Designing an antibody Fv against a Leptospira O-methyltransferase domain protein

A loop proline, flanked by an aspartate and a leucine, sits in the middle of our site on the target, an O-methyltransferase domain protein from Leptospira. Every structure here is computed, and every effect comes from a model's assessment of the interface, not from measurement.

The target: MFFLDADKESYPNYYPLILKLLKPGGLLIADNVLWGGSVSDPSHQEPSTIGIRKFNELVYNDPLVDVSLVPIADGVSLVRKR

The starting Fv: VH: DVKLVESGGGLVKPGGSLKLSCAASGFTSNDGYESWVRQTPEKRLEWVAIIKYDESQKYYSDSVKGRFTISRDNAKNTLYLQMSSLKSEDTAMYYCTRWTTDPETGRLTDYWGQGTSVTVSS VL: DIQMTQSPASLSASVGETVTITCRASGNIYEKVAWYQQKQGKSPQLLVYNADTLLDGVPSRFSGSGSGTQYSLKINSLQPEDFGSYYCQHFDLRHNTFGGGTKLEIK

In silico complex, binder last:
Amino acid sequence: MFFLDADKESYPNYYPLILKLLKPGGLLIADNVLWGGSVSDPSHQEPSTIGIRKFNELVYNDPLVDVSLVPIADGVSLVRKR
Amino acid sequence: DVKLVESGGGLVKPGGSLKLSCAASGFTSNDGYESWVRQTPEKRLEWVAIIKYDESQKYYSDSVKGRFTISRDNAKNTLYLQMSSLKSEDTAMYYCTRWTTDPETGRLTDYWGQGTSVTVSS
Amino acid sequence: DIQMTQSPASLSASVGETVTITCRASGNIYEKVAWYQQKQGKSPQLLVYNADTLLDGVPSRFSGSGSGTQYSLKINSLQPEDFGSYYCQHFDLRHNTFGGGTKLEIK
């Protein structure tokens, strides 16, 4: 199990490394994936917002993981390695 | 024991239509994604389309978007590619393929059919 | 869209040699790279996914590596059955881009 709550602009860079460390069926818990709504608002271009958008794209388009978004606080993604 | 078999290829004139089928056996039809990939006469591989087993997600390459429709019939365990407005650039061997993960080990295996040939020529 | 530039386009090598095939992506693809082998007259087969993970049954003389925009497939101690074509692929649900291929001929 990995819990990701670090500098948001680096989330996309951590993702492939974490997948290497996870066992099949292993869980990644990523915090702050909605980022107070700024992720969905294209006027927000801060590096942290861009990082979270890229992370969400990587995870949601990955055919080798299962993803659930839990809308608690700034959002939590549950990413299960297949 | 797992097998994919394509059919429906042939010779067609530009502007014509074809429907390709991919019959699957030995799979459960309720997980993962299936794709059409084509190989041109120049031996380039080109992704065509992908579909989730429940049809909730369908995506197309830009070169076929608006002309091709991917679908499946779960009762027949069959994948389809409806091709319309065919162009000479669509001439290729068409493969169906899928990636399958073992639910116990998580180990991935790919499956490909042997292909069905499509020739678009005047 | 991401372009995958594969090199070399063709390669001749002797049995027992080590060869490396490379792919460069036009942008960071976060290790979402697969490698395929296609023997003459056959459909492609997956060898490696996520840059460095070998499928079961793939000989350990094959290895994948890379990060960011640069990725490689290495074949140690070539065997006669290794001749054929090799393709890299950037994969995700919305974009699947193949490299141009490498034809490997065994001397």
């Amino acid at each position: 199990m990995f819990f990701l709550d670090a500098d948001k602009e680096s989330y996309p860079n951590y993702y492939p490394l974490i997948l290497k460390l996870l066992k099949p069926g292993g869980l990644l818990i990523a915090d702050n994936v909605l980022w107070g709504g700024s992720v969905s608002d294209p006027s927000h271009q801060e590096p942290s917002t861009i990082g979270i958008r890229k992370f969400n794209e990587l995870v949601y388009n990955d055919p080798l993981v299962d993803v659930s978004l839990v809308p608690i606080a700034d959002g939590v993604s549950l990413v299960r390695k297949r | 024991d797992v097998k994919l078999v394509e059919s429906g290829g042939g010779l067609v004139k530009p502007g014509g239509s074809l429907k390709l089928s991919c019959a699957a056996s030995g799979f459960t039809s309720n997980d993962g994604y299936e794709s059409w990939v084509r190989q041109t006469p120049e031996k380039r591989l080109e992704w065509v389309a992908i579909i989730k087993y429940d049809e909730s997600q369908k995506y197309y390459s830009d070169s076929v978007k608006g002309r091709f429709t991917i679908s499946r019939d779960n009762a027949k365990n069959t994948l389809y590619l409806q091709m319309s407005s065919l162009k000479s650039e669509d001439t290729a061997m068409y493969y169906c393929t899928r990636w399958t993960t073992d639910p116990e080990t998580g180990r991935l295996t790919d499956y490909w059919g042997q292909g069905t040939s499509v020739t678009v020529s005047s | 869209d991401i372009q995958m530039t594969q090199s070399p386009a063709s390669l001749s090598a002797s049995v027992g040699e080590t060869v490396t095939i490379t792919c460069r992506a036009s942008g960071n693809i976060y290790e979402k790279v697969a490698w395929y082998q296609q023997k003459q007259g056959k459909s492609p087969q997956l060898l490696v996914y996520n840059a460095d993970t070998l499928l079961d049954g793939v000989p350990s003389r094959f290895s994948g590596s890379g990060s960011g925009t640069q990725y490689s497939l290495k074949i140690n101690s070539l065997q006669p059955e290794d001749f054929g074509s090799y393709y890299c692929q950037h994969f995700d649900l919305r974009h699947n881009t193949f490299g141009g291929g490498t034809k490997l001929e065994i001397k």

Numbering is sequential along each chain and follows no antibody scheme. Binder residues carry VH or VL, and unmarked residues belong to the target.

In CDR-L1, VL E31 rests against P16 and forms a salt bridge with K20, while framework residue VL Y49 touches L64. Could E to W at position 31 and Y to M at position 49 of VL give a tighter hold? No, the predicted hold is far looser. The mutant cannot be placed reliably, so the missing charge is only a suspect.

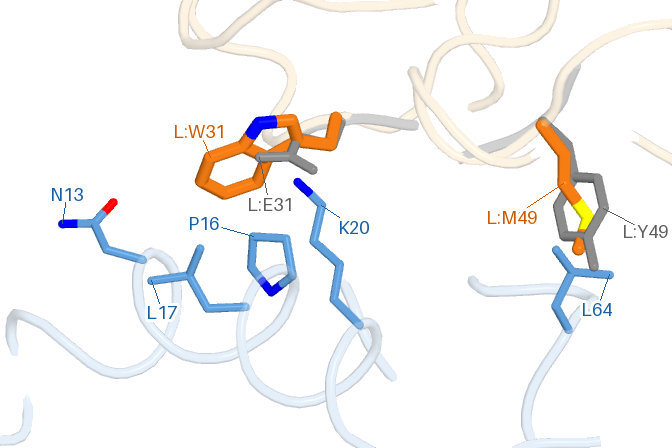
VL E to W at 31 and Y to M at 49, overlaid on the earlier pose, with old side chains gray, new ones orange, and target residues including P16, K20 and L64 blue. Dashes in these pictures mark polar contacts in a single prediction; some don't hold up in repeat predictions, and the text doesn't count them.

In CDR-L3, VL L93 touches N61 and P63 and hydrogen-bonds to N61, backbone to backbone. Does L to V at position 93, with Y to W at position 49 of VL, leave the target more firmly bound? No, less firmly, by prediction. Both residues keep their contacts, which leaves the loss unexplained.

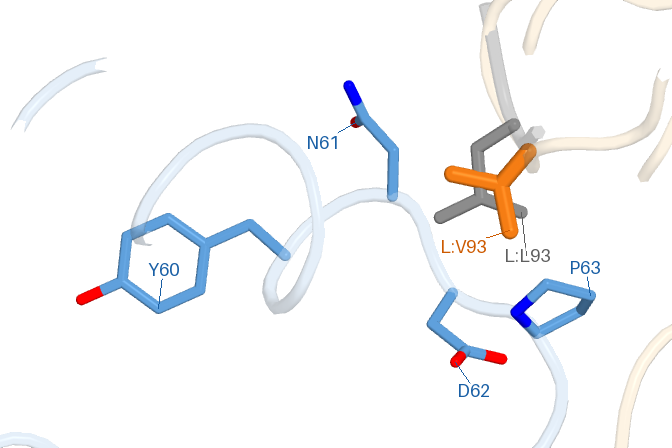
VL L to V at 93, beside N61 and P63.

VL K32 forms a salt bridge with D62, as its neighbour does with K20. Would you expect E to Y at position 31 and K to I at position 32 of VL to help engagement? No, they are expected to hinder it greatly. No dependable pose emerges, plausibly because both charge pairs are removed.

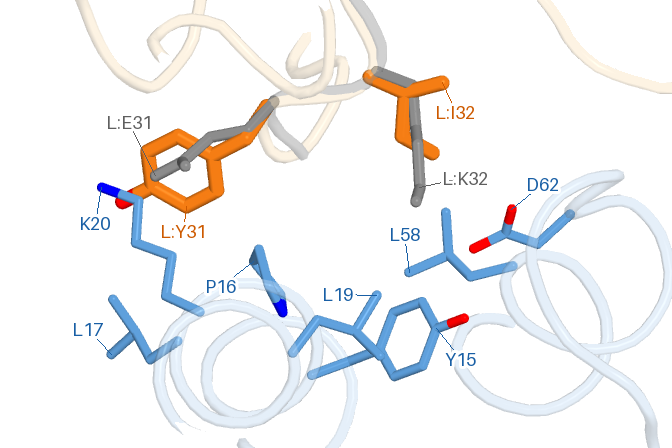
VL E to Y at 31 and K to I at 32, overlaid on the earlier pose near K20 and D62.

VH T101 in CDR-H3 lies against R82, and VL N28 in CDR-L1 grazes N13. Do T to H at position 101 of VH and N to S at position 28 of VL improve binding? No, predicted binding stays about the same. The histidine adds a hydrogen bond to the R82 backbone, and the serine makes no lasting contact. An extra bond need not bring a gain.

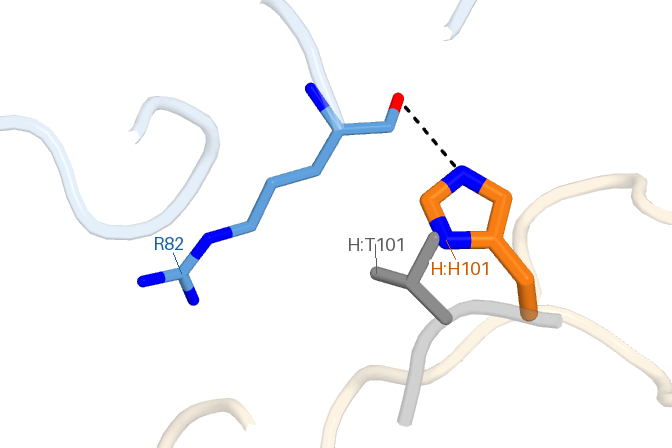
VH T to H at 101, beside R82.

Return to the residues facing K20 and L64. Is the mutant with E to P at position 31 and Y to E at position 49 of VL predicted to bind better? No, worse. Its pose is uncertain, but proline cannot pair with lysine, and glutamate probably suits a leucine surface poorly.

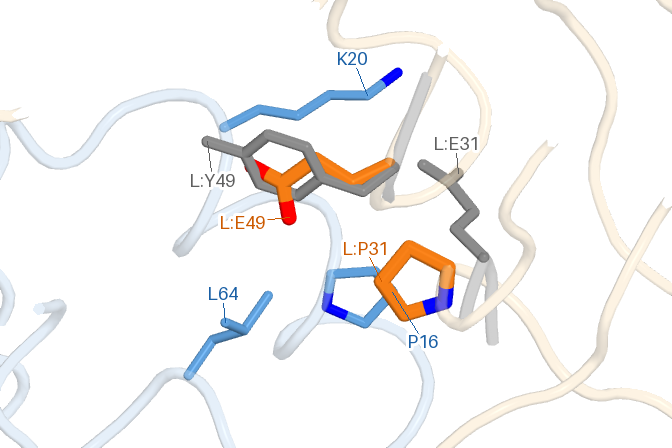
VL E to P at 31 and Y to E at 49, overlaid on the earlier pose near P16, K20 and L64.

VH Q57 in CDR-H2 has no regular partner, while VL F91 in CDR-L3 covers P63 and L64. Could Q to R at position 57 of VH and F to L at position 91 of VL tighten the hold? Yes, the modelled hold is tighter, and this becomes the running best. The arginine lies against Y60 and hydrogen-bonds to its backbone, while the leucine keeps only P63. Arginine's reach is a plausible cause, though either replacement may contribute.

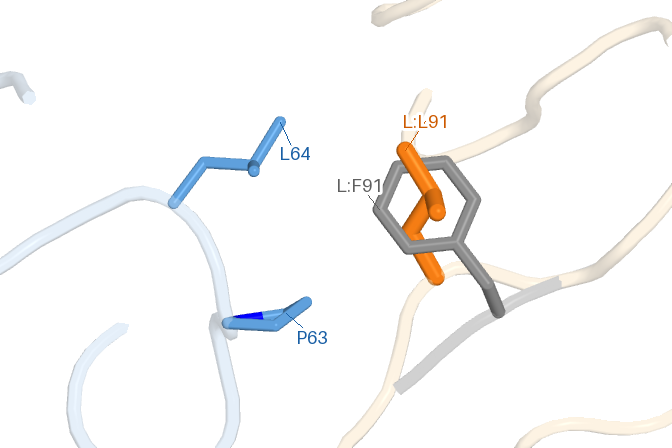
VL F to L at 91, beside P63 and L64.

VL D52 in CDR-L2 also forms a salt bridge with K20, and VL D92 in CDR-L3 touches N61. Do D to Y at position 52 and D to N at position 92 of VL hold the target more firmly than the running best does? No, about as firmly, by prediction. The asparagine only brushes N61 and P63. The tyrosine leans on K20, perhaps making up for the lost bridge.

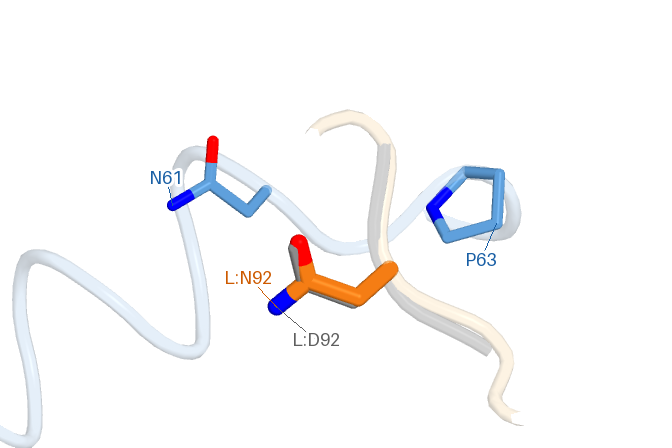
VL D to N at 92, beside N61 and P63.

VH L108 in CDR-H3 touches L64. Would you expect L to F at position 108 of VH, again with D to N at position 92 of VL, to help? No, computed engagement seems unaffected. The ring still meets L64 and VH W99 gains P63, so one hydrophobic side chain apparently stands in for another.

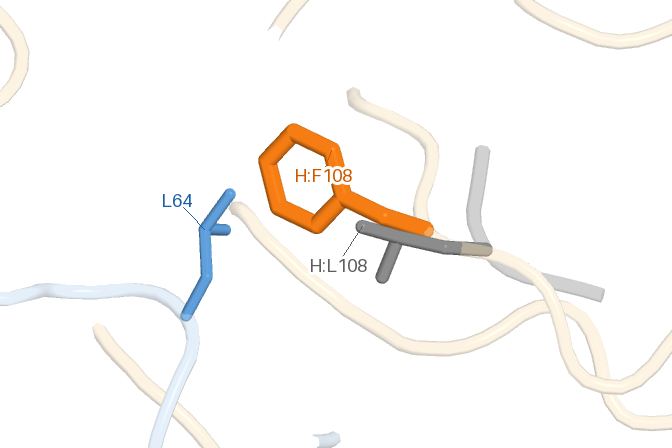
VH L to F at 108, beside L64.

VL Y30 in CDR-L1 spans P12, K54 and L58. Does Y to A at position 30, with D to N at position 92 of VL, improve binding? No, predicted binding hardly moves. The alanine touches P16 and L58, the asparagine hydrogen-bonds to E57, and the VL N28 backbone bonds to K54. These adjustments may offset the missing ring.

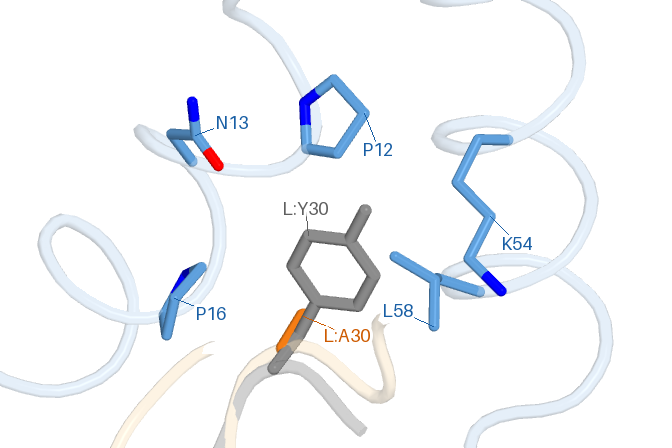
VL Y to A at 30, among P12, P16, K54 and L58.

VL L91 and VL L93 both touch P63. Is the mutant with L to W at position 91 and L to R at position 93 of VL predicted to be better? No, far worse. The tryptophan reaches L64 and the arginine bonds to the P63 backbone, but its positive charge sits near R82. Meanwhile VH Y33 loses P63 and VH W99 loses L64. Repulsion and crowding are both plausible causes.

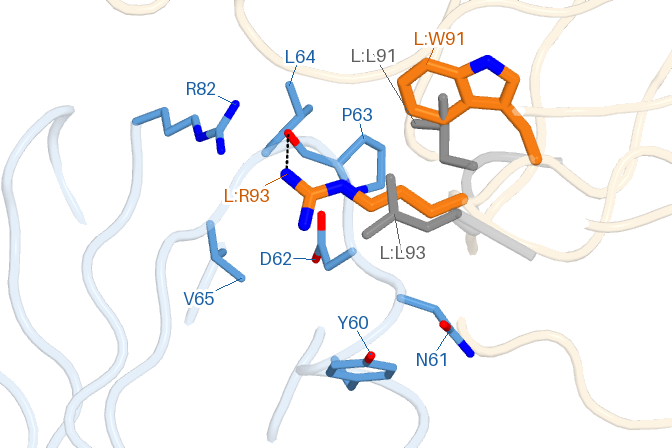
VL L to W at 91 and L to R at 93, near P63, L64 and R82.

Go back to the ring over P12 and the aspartate paired with K20. Could Y to W at position 30 and D to A at position 52 of VL tighten the hold? No, the predicted hold loosens. The tryptophan adds N13, but the alanine loses touch with the target. Unlike the earlier tyrosine there, it offers K20 nothing, which may explain the difference.

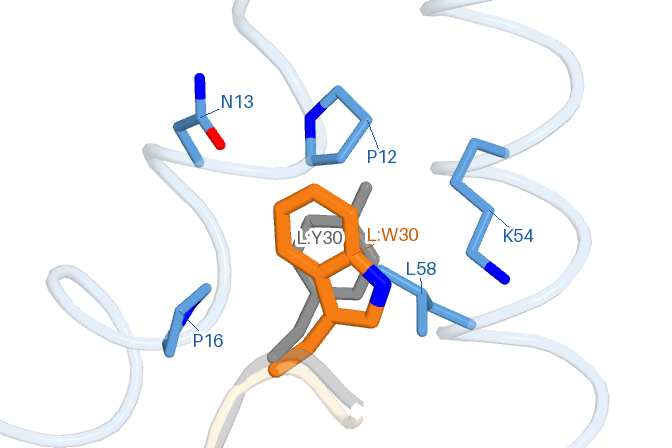
VL Y to W at 30, among P12, N13, K54 and L58.

VH L108 and VL Y49 share L64. Do L to F at position 108 of VH and Y to R at position 49 of VL secure the target more firmly? Yes, more firmly in the model, and both are carried forward. Each keeps L64, the phenylalanine also meets R82, and the arginine hydrogen-bonds to the R82 backbone. VL K32 trades its D62 bridge for a bond to the L58 backbone. Since the phenylalanine brought no gain in its earlier pairing, the arginine or the combination probably matters.

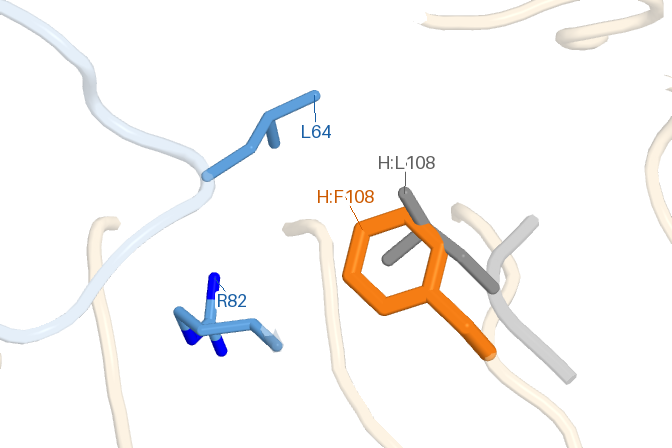
VH L to F at 108, beside L64 and R82.

VH G32 in CDR-H1 just skims R82, and VL E31 still pairs with K20. Would you expect G to E at position 32 of VH and E to Y at position 31 of VL to help? No, predicted engagement suffers badly. The new glutamate bridges to R82, while the tyrosine keeps P16 but loses K20. Salt bridges, it seems, are not interchangeable.

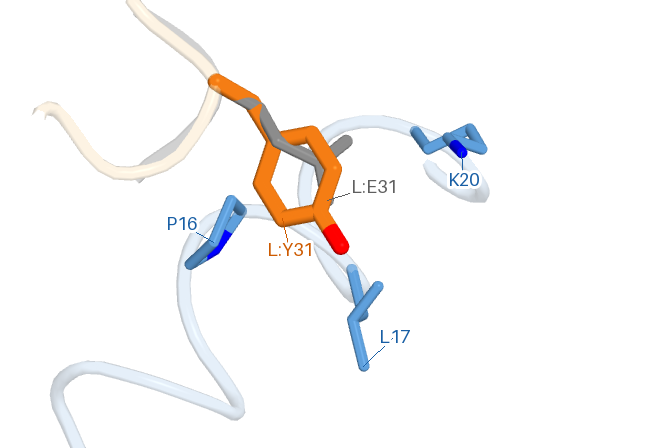
VL E to Y at 31, beside P16 and K20.

In the running best, VH D31 of CDR-H1 pairs with R82, as VL E31 does with K20. Do D to I at position 31 of VH and E to M at position 31 of VL improve binding? No, computed binding falls sharply. There is no trustworthy pose, but depriving both basic residues of an acidic partner is a likely cause.

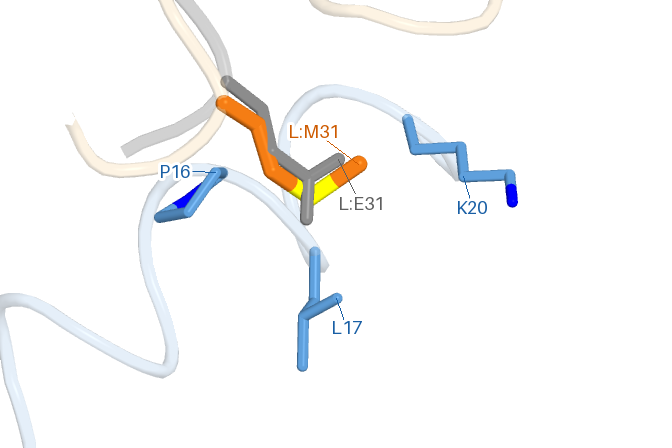
VL E to M at 31, beside P16 and K20.

VH W99 in CDR-H3 and VL R49 each touch L64 and hydrogen-bond with R82. Is the mutant with W to E at position 99 of VH and R to G at position 49 of VL predicted to be better? No, worse. The glutamate only grazes L64 and R82, the glycine makes no lasting contact, and VH D31 loses its bridge. Uncovering L64 probably contributes.

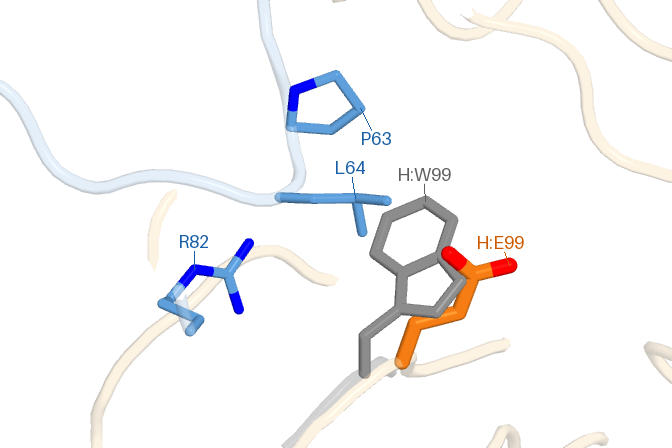
VH W to E at 99, near P63, L64 and R82.

VH Y33 in CDR-H1 rests on P63, while VH D110 in CDR-H3 has no regular target partner. Could Y to V at position 33 and D to N at position 110 of VH tighten the hold? Yes, the predicted hold is tighter, and both join the running best. The valine keeps P63, and the asparagine stays off the target. VH T101 gains a hydrogen bond to R82 as VH W99 loses its own. These contacts do not clearly explain the gain.

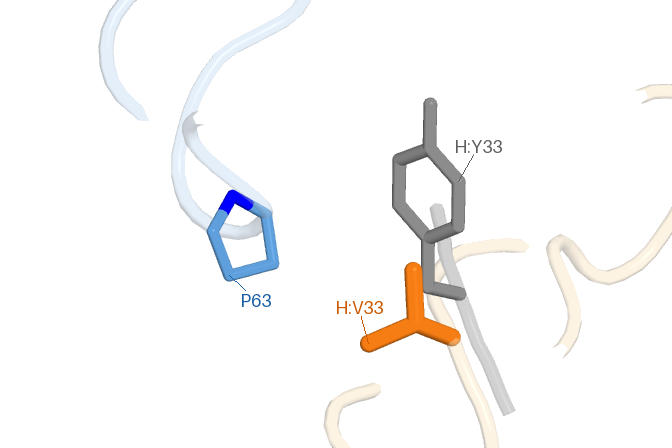
VH Y to V at 33, beside P63.

VL R49 meets L64 and R82, and VL L93 meets N61 and P63. Do R to W at position 49 and L to I at position 93 of VL leave the target more firmly bound? No, less firmly, as modelled. The isoleucine preserves its contacts, but the tryptophan keeps only L64, and VL L91 slips off that residue. The lost R82 bond may matter, as may branching near the backbone, which isoleucine shares with the valine tried there earlier.

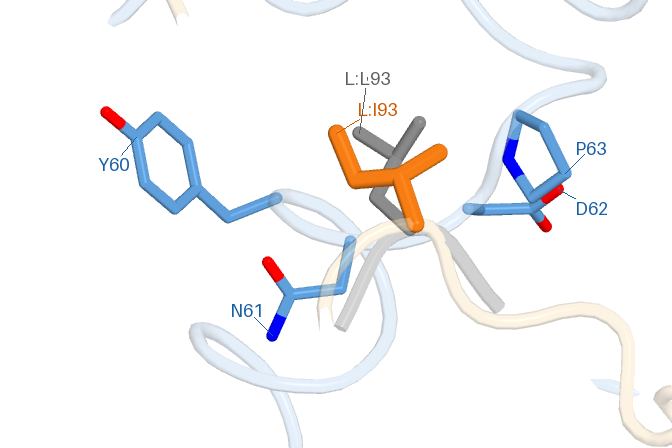
VL L to I at 93, beside N61 and P63.

VH T101 now bonds to R82, and VL Y30 still covers P12, K54 and L58. Would you expect T to L at position 101 of VH and Y to P at position 30 of VL to help? No, predicted engagement is far poorer, and the pose is unresolved. Leucine lacks the hydroxyl for that bond and proline may distort CDR-L1, so either could be responsible.

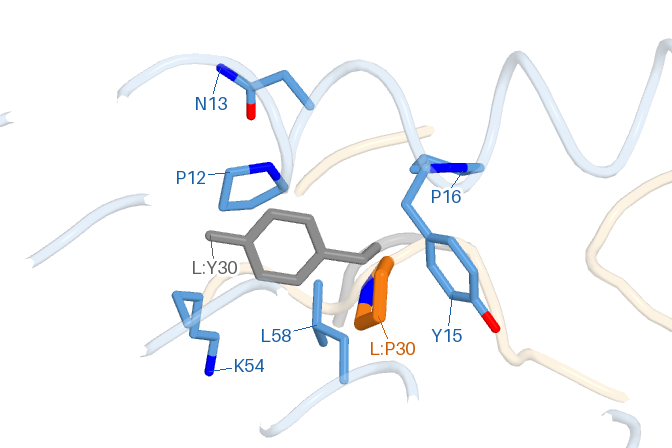
VL Y to P at 30, overlaid on the earlier pose near P12, K54 and L58.

The best design overall carries VH V33, VH R57, VH F108, VH N110, VL R49 and VL L91. It is predicted to bind far better than the start, with a confidently modelled interface.

Its sequence: VH: DVKLVESGGGLVKPGGSLKLSCAASGFTSNDGVESWVRQTPEKRLEWVAIIKYDESRKYYSDSVKGRFTISRDNAKNTLYLQMSSLKSEDTAMYYCTRWTTDPETGRFTNYWGQGTSVTVSS VL: DIQMTQSPASLSASVGETVTITCRASGNIYEKVAWYQQKQGKSPQLLVRNADTLLDGVPSRFSGSGSGTQYSLKINSLQPEDFGSYYCQHLDLRHNTFGGGTKLEIK

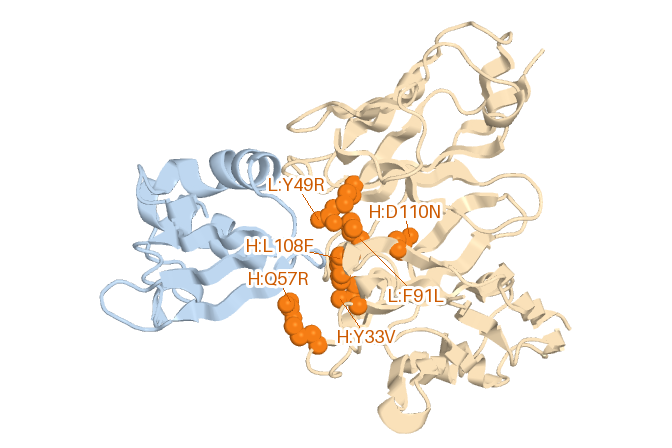
The final complex, with the target pale blue, the binder pale orange, and side chains that differ from the start as orange spheres.

What, then, does this target want? The predictions favor hydrophobic cover for P63 and L64, with modest aliphatic side chains at VH 33, VL 91 and VL 93 and aromatic rings at VH 99 and VH 108. Around this core they favor hydrogen bonds to the target backbone, from arginine at VH 57 to Y60, from arginine at VL 49 to R82, from lysine at VL 32 to L58, and from the VL 93 backbone to N61. They also favor acidic partners for the basic residues, with VL E31 and VL D52 facing K20, and VH D31 joining the polar VH T101 at R82.

The replacements come in pairs, so single-position lessons remain inferences. The strongest is to keep VL E31, since every mutant lacking it is predicted to bind worse. The predictions also discourage extra bulk at VL 91 combined with positive charge at VL 93, stripping the cover from L64, tryptophan at VL 49, and proline in CDR-L1. They leave more freedom at VL 92, where asparagine appears to be tolerated.